# Side-chain swaps in a minibinder for a CoA-binding domain protein

The target is a CoA-binding domain-containing protein from Methanohalophilus, and the chain used here may be just one domain of it.

Target sequence: MDNEREDFWEKQSFVVITDNTKPAMKYTIDELTKRGKEVYIFDLSTNPDKGDIKSLDDIPDNVENAVLGITTSDPADFVQSLKTRGCSNFWIHWRTETPGIEEMRDSDIQIIKGKCPMMYLGKDFSIHGLHRSIAKFTGKY

Starting binder, 90 residues in three helices: SLEAIRRGLEEIEDAIDRELERGLASVAPVEDPEERARLEREITRKVLELSLEEVSDAIEDLEAQGEPARDKVKGLKKIRKKIRDKLAAL

This is the structural model for those sequences.
Amino acid sequence: MDNEREDFWEKQSFVVITDNTKPAMKYTIDELTKRGKEVYIFDLSTNPDKGDIKSLDDIPDNVENAVLGITTSDPADFVQSLKTRGCSNFWIHWRTETPGIEEMRDSDIQIIKGKCPMMYLGKDFSIHGLHRSIAKFTGKY
Amino acid sequence: SLEAIRRGLEEIEDAIDRELERGLASVAPVEDPEERARLEREITRKVLELSLEEVSDAIEDLEAQGEPARDKVKGLKKIRKKIRDKLAAL
């Protein structure tokens, strides 16, 4: 289980779908960039950066891994579009899963959900201690 | 009980403080004072924004539980305000 999640981050290229509603997505992009990864950012917010891609057609066909952290539209629609572009491994950021994601049945792709990317990418900040204290407080997990 | 809630909120604040201490320790070896100060602000913002996300998500979960969670929600909203105030001061 965790090997699959750890292996996800070992690829060299990623497409990232964000709408800036989850701060963890910004820090995910920053960390991948610091590691020298090729990061193709599709930003759905009203103020995307100039270097971000404007169409999923701009993604090279050799990008296998996608990170999705959006709340303003259904990530399941992006999974389908990205699959046709050649992506096969999808990380759905913690608490952005939708019924469309939960109902997805496709043996050709891998969906990783229920975890924040920063739990695996954070070198200088460990979200685990805070996450554990909150889970205890809320009665979740 | 209200005492158990108070202790849980204290644990959450302590966890945030520990992560901030860890983050600041990671930039302590930087010798250039201007660069060190810049990195300290960046890591502080990172810790606080990630903590804000976690606390905000917890508030949403507890609000969905309704009245039984009211005192927990009030406590987390106070922590959220403290985080927001610290972010605004950066």
């Amino acid at each position: 289980m965790d090997n699959e999640r750890e292996d996800f981050w070992e690829k060299q290229s990623f497409v990232v779908i964000t709408d800036n509603t989850k701060p963890a997505m910004k820090y995910t992009i920053d960390e991948l960039t610091k590691r020298g990864k090729e990061v193709y950012i599709f930003d759905l917010s009203t103020n995307p950066d100039k270097g971000d891609i404007k169409s999923l057609d701009d993604i090279p066909d050799n990008v296998e891994n996608a990170v999705l952290g959006i709340t303003t539209s259904d990530p399941a629609d992006f999974v389908q579009s990205l699959k046709t572009r050649g992506c096969s491994n999808f990380w759905i950021h913690w608490r952005t899963e939708t019924p469309g994601i939960e109902e997805m049945r496709d043996s050709d792709i891998q969906i990783i959900k229920g975890k924040c990317p920063m739990m695996y990418l954070g070198k200088d900040f460990s979200i685990h201690g805070l996450h554990r204290s909150i889970a205890k407080f809320t009665g979740k997990y | 009980s209200l005492e158990a809630i108070r202790r849980g909120l204290e644990e959450i604040e302590d966890a945030i403080d520990r992560e901030l201490e860890r983050g600041l320790a990671s930039v302590a070896p930087v010798e250039d004072p201007e660069e060190r100060a810049r990195l300290e602000r960046e890591i502080t913002r990172k810790v606080l924004e990630l903590s804000l996300e976690e606390v905000s998500d917890a508030i949403e979960d507890l609000e969905a539980q309704g009245e039984p969670a009211r005192d927990k929600v009030k406590g987390l909203k106070k922590i959220r305000k403290k985080i927001r105030d610290k972010l605004a001061a950066l």

The site on the target combines hydrophobic side chains, including Y27, F125, L130, I134 and F137, with the positive charges of K22, K26, R95 and K140. The binder meets it mainly through helices 1 and 2.

All structures and outcomes here are computed by predicting complexes and comparing their interfaces, and none is measured. Each variant is built from and judged against the baseline, meaning the best design so far.

## E11→A/E19→N/I43→M

Per the model, these swaps probably boost affinity for the target. On binder helix 2, I43 rests against target D124, while the longer, flexible methionine also reaches target F125. On helix 1, N19 keeps the glutamate's contact with target F125 but lacks its hydrogen bond to the target's S126 backbone. Binder A11 gives up a salt bridge to target K136, and binder D57 loses one to target R95.

Better coverage of the aromatic ring may outweigh these polar losses, though no single swap can take the credit. All three enter the baseline.

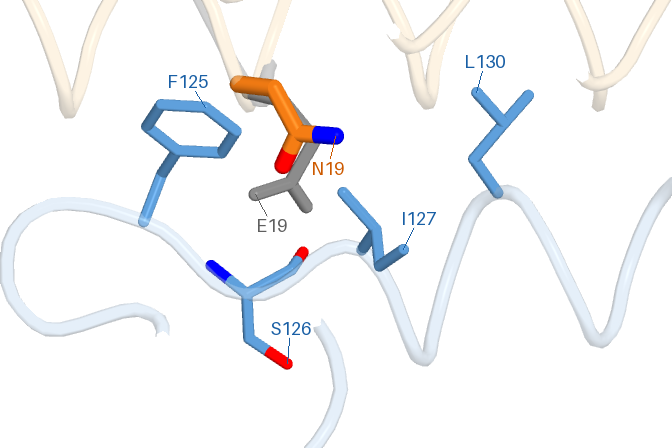
Binder E19→N beside target F125, S126, I127 and L130, with the old side chain gray, the new one orange and the target's residues blue. Only one of the repeated predictions is pictured each time, with dashes for its possible hydrogen bonds; the discussion ignores those that don't recur across predictions.

## V30→T/D57→A

Note that this pair weakens predicted affinity. Binder position 30 lies in a loop and has no lasting contact with the target in either form. On helix 2, D57 forms a salt bridge with target K22, whereas alanine merely sits against target W94 and R95. Removing a negative charge from this basic patch is the likelier cause, although the loop swap could contribute. The baseline stays.

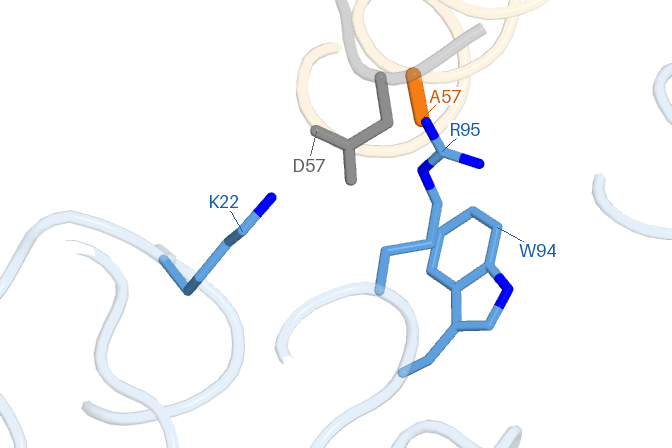
Binder D57→A with target K22, W94 and R95.

## R22→Y/E49→R

Basically, these swaps push predicted binding far downward. In the baseline, binder R22 on helix 1 only grazes target D124 and F125, while E49 on helix 2 pairs with target K26 and hydrogen-bonds to target Y27. The variant cannot be placed reliably, so its contacts are unknown. Putting arginine opposite a lysine plausibly turns attraction into repulsion. Neither swap is kept.

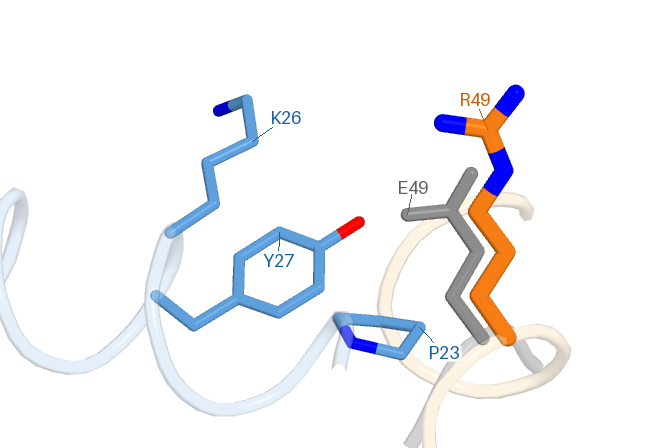
Binder E49→R with target P23, K26 and Y27.

## E54→Y/R84→L

In a word, the prediction for this pair is better. Binder E54, on helix 2, lies against target W94 and L130, a greasy setting for a charged group. Tyrosine keeps those neighbors and adds target C116, I127, H131 and I134. Elsewhere, binder R22, A58 and D61 settle against target F125, I134 and R95, respectively.

Binder position 84, on helix 3, has no steady hold on the target before or after. That suggests the gain comes from the ring filling a largely hydrophobic hollow, but the swaps are not tested separately. Both join the baseline.

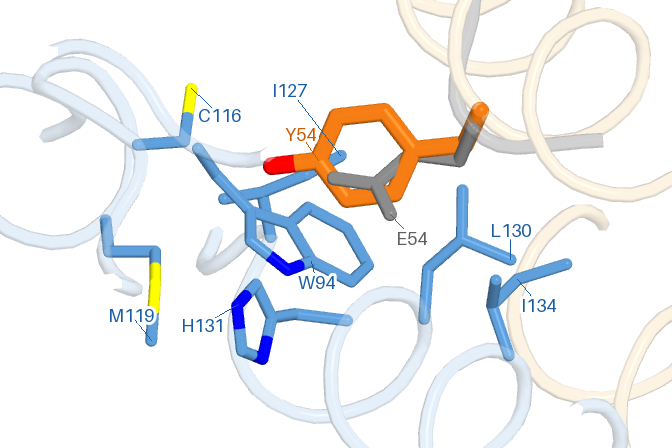
Binder E54→Y among target W94, C116, M119, I127, L130, H131 and I134.

## K46→Y/E53→L

According to the model, these helix 2 swaps probably lower affinity a great deal. Binder K46 lies along target Y27 and F125. Binder E53 tucks against target K22 and P23, hydrogen-bonding to the target's H93 and A24 backbone. Leucine cannot make those bonds, which may explain the loss, though tyrosine's bulk could also interfere. No trustworthy arrangement emerges for the variant, and the baseline stands.

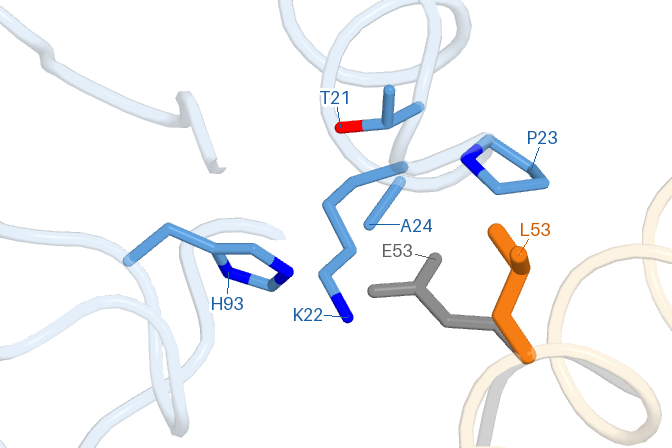
Binder E53→L, with the variant laid onto the earlier design's pose, near target T21, K22, P23, A24 and H93.

## L9→I/D61→N

This pair sharply weakens modelled affinity. On binder helix 1, position 9 touches target F137 as either leucine or isoleucine. On helix 2, N61 stays against target K140 but loses the aspartate's salt bridge and packing with target R95, and binder A58 parts from target I134. Asparagine is about the size of aspartate, so the missing charge is a reasonable suspect, although isoleucine's branching may also matter. Both swaps are dropped.

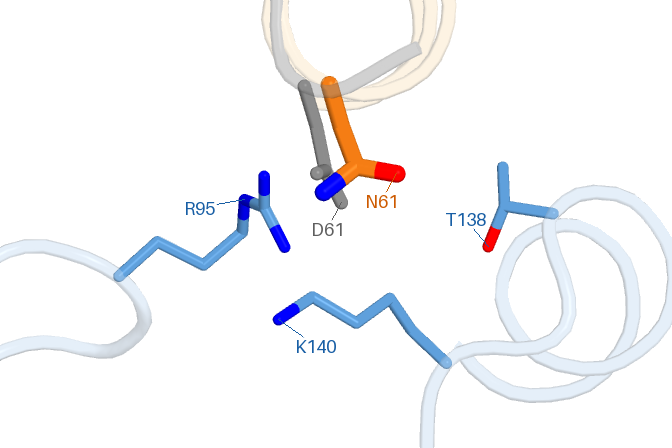
Binder D61→N with target R95, T138 and K140.

## R45→K/S51→H/L62→F

These helix 2 swaps drive expected binding steeply downward. Binder R45 only brushes target Y27, while K45 brings its positive charge near target K26. Binder H51 presses on target L130, which serine scarcely reaches, and F62 retains leucine's contacts with target F137 and T138.

Meanwhile, binder I16, R22 and D61 lose their packing against target L130, F125 and R95, respectively. Added bulk may be wedging the surfaces apart, with charge repulsion compounding it. The baseline is unchanged.

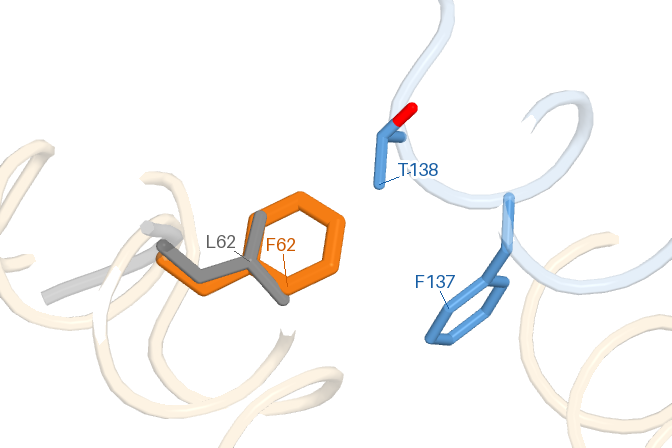
Binder L62→F with target F137 and T138.

## I5→M/I12→L/S26→A

Summed up, the prediction for these helix 1 swaps is much worse. Binder M5 still meets target F137, and A26 still meets target D124. Binder I12, however, spans target S133, I134 and F137, whereas leucine reaches only I134. Binder A15 and I16 also come away from target L130. A change in side-chain shape may be enough to unsettle how this helix sits, even with hydrophobicity preserved. None of the swaps is kept.

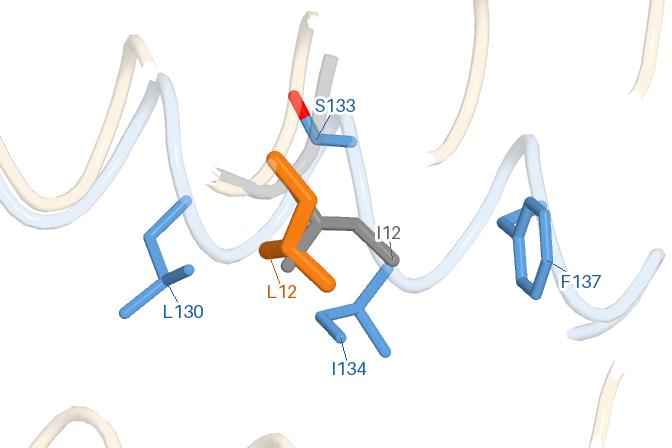
Binder I12→L with target L130, S133, I134 and F137.

## K46→E/D61→Y

Per the model, this pair probably cuts affinity severely. The binder shifts on the target. Its E46 leaves the lysine's partners, target Y27 and F125, to hydrogen-bond with target H93 and touch M118. Its Y61 lies against target T138 and K140, without the aspartate's salt bridge to R95.

Fresh contacts appear, such as binder V30 against target K26, but binder M43 loses target D124 and F125. The new arrangement apparently does not make up for the old one, and the baseline stays.

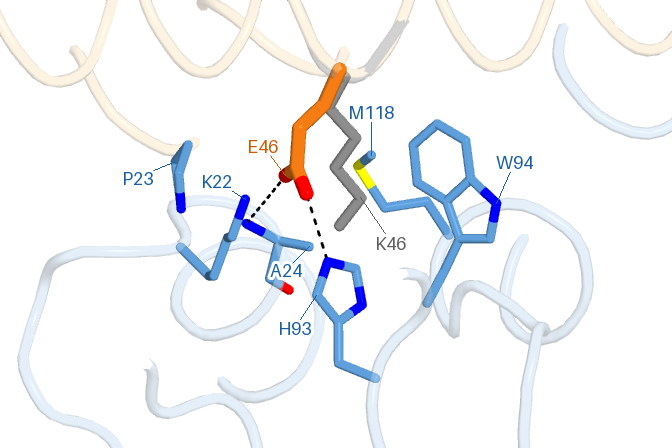
Binder K46→E, with the old binder laid onto the new pose, near target K22, P23, A24, H93, W94 and M118.

## G23→D/L50→P

Note that these swaps greatly weaken computed affinity. Binder L50, on helix 2, nestles among target A24, Y27, M118, F125 and I127. Proline offers less hydrophobic reach and tends to break helices. On helix 1, G23 skims target D124 and F125, so an aspartate there could meet a like charge. Both explanations are inferences, since the model finds no dependable placement for the variant. It is discarded.

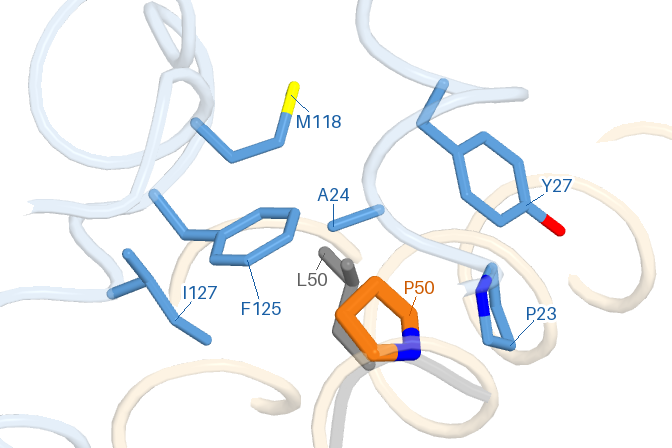
Binder L50→P, with the variant laid onto the earlier design's pose, near target P23, A24, Y27, M118, F125 and I127.

## R22→K/L50→A

Basically, this pair sends predicted binding far downward. Binder R22 leans on target F125 in the baseline, and lysine at least preserves its charge. Alanine suits a helix but is too short to fill the pocket that binder L50 occupies. The variant's position is too uncertain to read contacts from, yet the result suggests that position 50 needs hydrophobic volume as well as a sound helix. Neither swap carries forward.

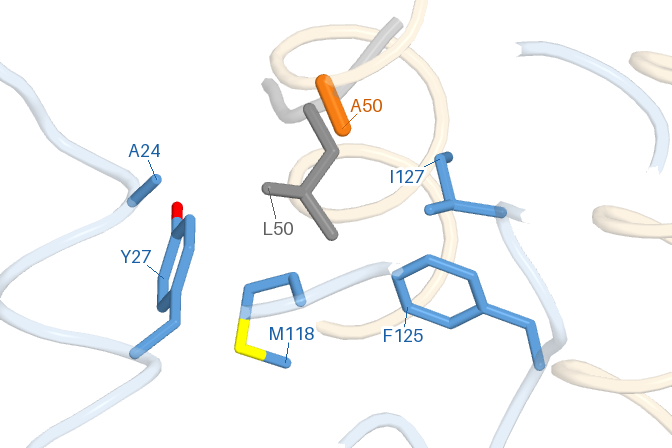
Binder L50→A with target A24, Y27, M118, F125 and I127.

## E53→I/D61→E/L76→Y

The short verdict from the model is much worse. Binder I53 touches target C116 and lacks the glutamate's hydrogen bonds to target A24 and H93. Binder E61 pairs with target K115 and K140 instead of R95, which binder E60 picks up. On helix 3, Y76 keeps leucine's contact with target F137.

As with E53→L, a hydrophobic residue replaces a polar anchor, a plausible shared cause even though neither swap is tested alone. The baseline holds.

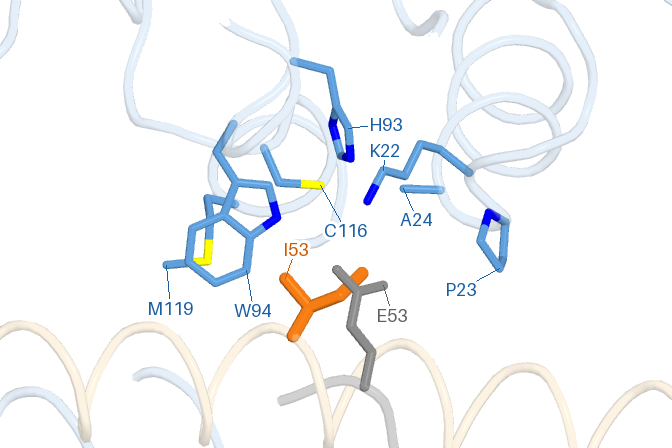
Binder E53→I with target K22, P23, A24, H93, W94, C116 and M119.

## E49→R/K72→I

The model indicates that these swaps probably lower affinity by a wide margin. Binder R49 rests against target P23 and Y27, without the glutamate's salt bridge to K26 or hydrogen bond to Y27. On helix 3, I72 still touches target F137 but cannot hydrogen-bond to its backbone as lysine does. E49→R has now accompanied a large drop alongside different partners, which strengthens the case for an acid there. Both swaps are set aside.

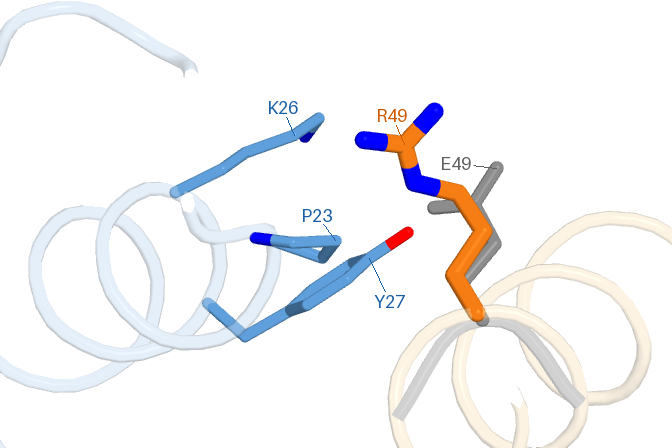
Binder E49→R beside target P23, K26 and Y27.

## L62→V/K72→R

This pair weakens expected affinity. Binder L62 covers target F137 and T138, but the shorter valine reaches only T138. Binder R72 preserves lysine's packing and backbone hydrogen bond with target F137. Thinner coverage of that ring may be the cost, along with binder K46 now lying near the like charge of target K34. The baseline stays.

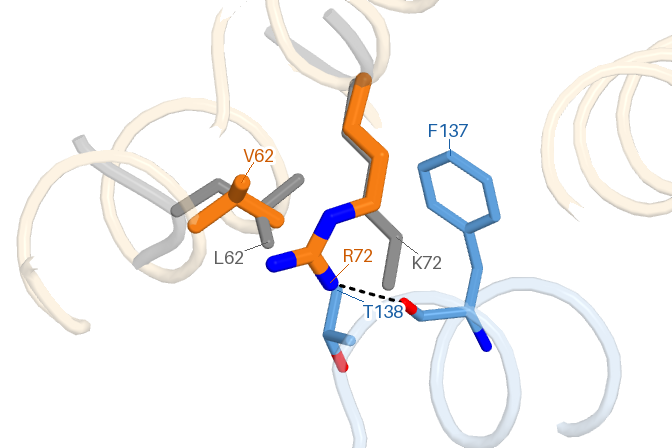
Binder L62→V/K72→R with target F137 and T138.

## L50→E/L76→Y

These swaps push modelled binding sharply downward. In the baseline, binder L50 fills the hydrophobic pocket around target Y27 and F125, and binder L76 touches target F137. No convincing complex is predicted for the variant. Burying a charge is costly, so glutamate is a likely cause, consistent with the proline and alanine results. However, L76→Y also appears in an earlier large drop and cannot be cleared. Neither is kept.

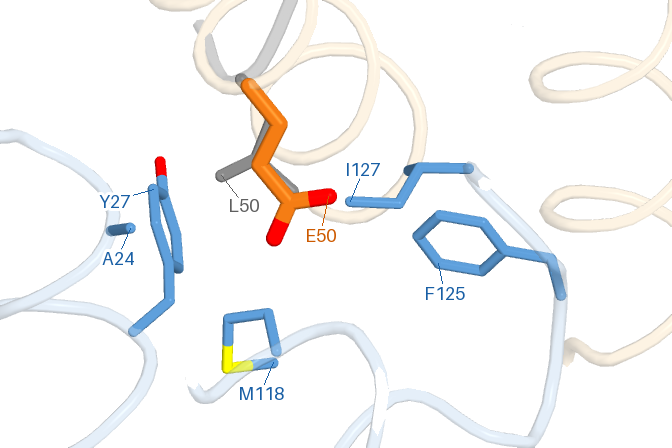
Binder L50→E with target A24, Y27, M118, F125 and I127.

## L9→F/R45→E/Q65→Y

If I had to sum up this prediction in a word, it would be worse. Binder F9 keeps leucine's contact with target F137, and E45, like arginine, hardly reaches target Y27. On helix 2, Q65 hydrogen-bonds to the target's T138 backbone, whereas tyrosine finds no stable partner. That missing bond may contribute, as may the lost packing between binder D61 and target R95. The baseline is retained.

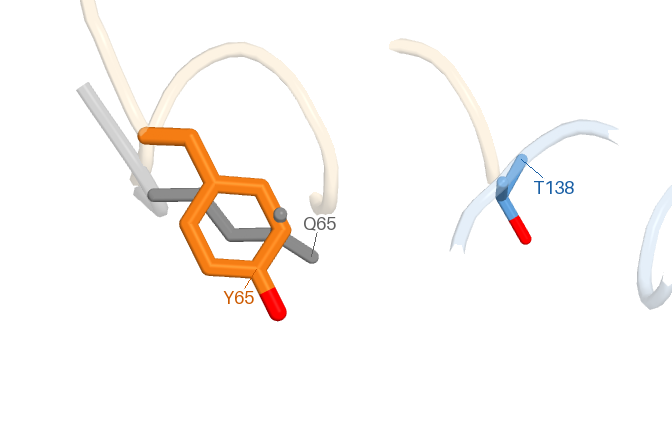
Binder Q65→Y with target T138.

## The resulting design and what the target wants

The best design overall carries E11→A/E19→N/I43→M/E54→Y/R84→L. It is predicted to bind far better than the starting design, and its interface is modelled with confidence.

Final sequence: SLEAIRRGLEAIEDAIDRNLERGLASVAPVEDPEERARLEREMTRKVLELSLEYVSDAIEDLEAQGEPARDKVKGLKKIRKKILDKLAAL

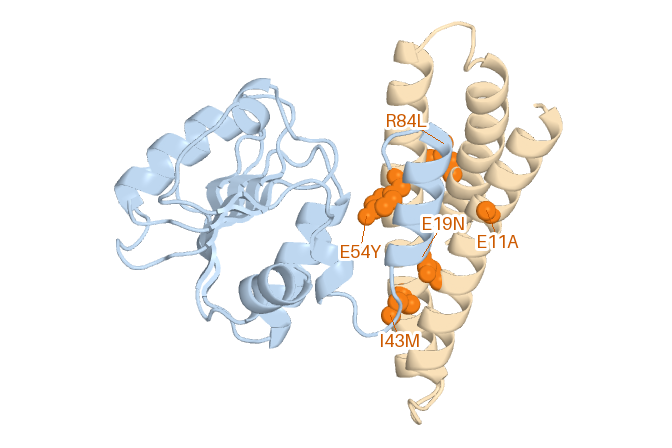
The whole final complex, with the target pale blue, the binder pale orange and the side chains that differ from the start as orange spheres.

The predictions favor a hydrophobic center on binder helix 2: leucine at 50 between target Y27 and F125, tyrosine at 54 in the hollow by target W94 and L130, and methionine at 43 beside target F125. They also favor close coverage of target F137 by binder I5, L9, I12, L62 and L76, with binder K46 lying along target Y27 and F125.

Around that center, they favor acids facing the target's basic residues: binder E49 with target K26, binder D57 with target K22, and binder D61 with target R95. Binder E53, Q65 and K72 add hydrogen bonds to the target's backbone.

The predictions argue against a small, charged or helix-breaking residue at binder position 50, a hydrophobic one at 53, and neutralizing or reversing the other acids named above. They also suggest caution in reshaping the side chains around target F137. Because every variant combines swaps, each of these preferences remains an inference.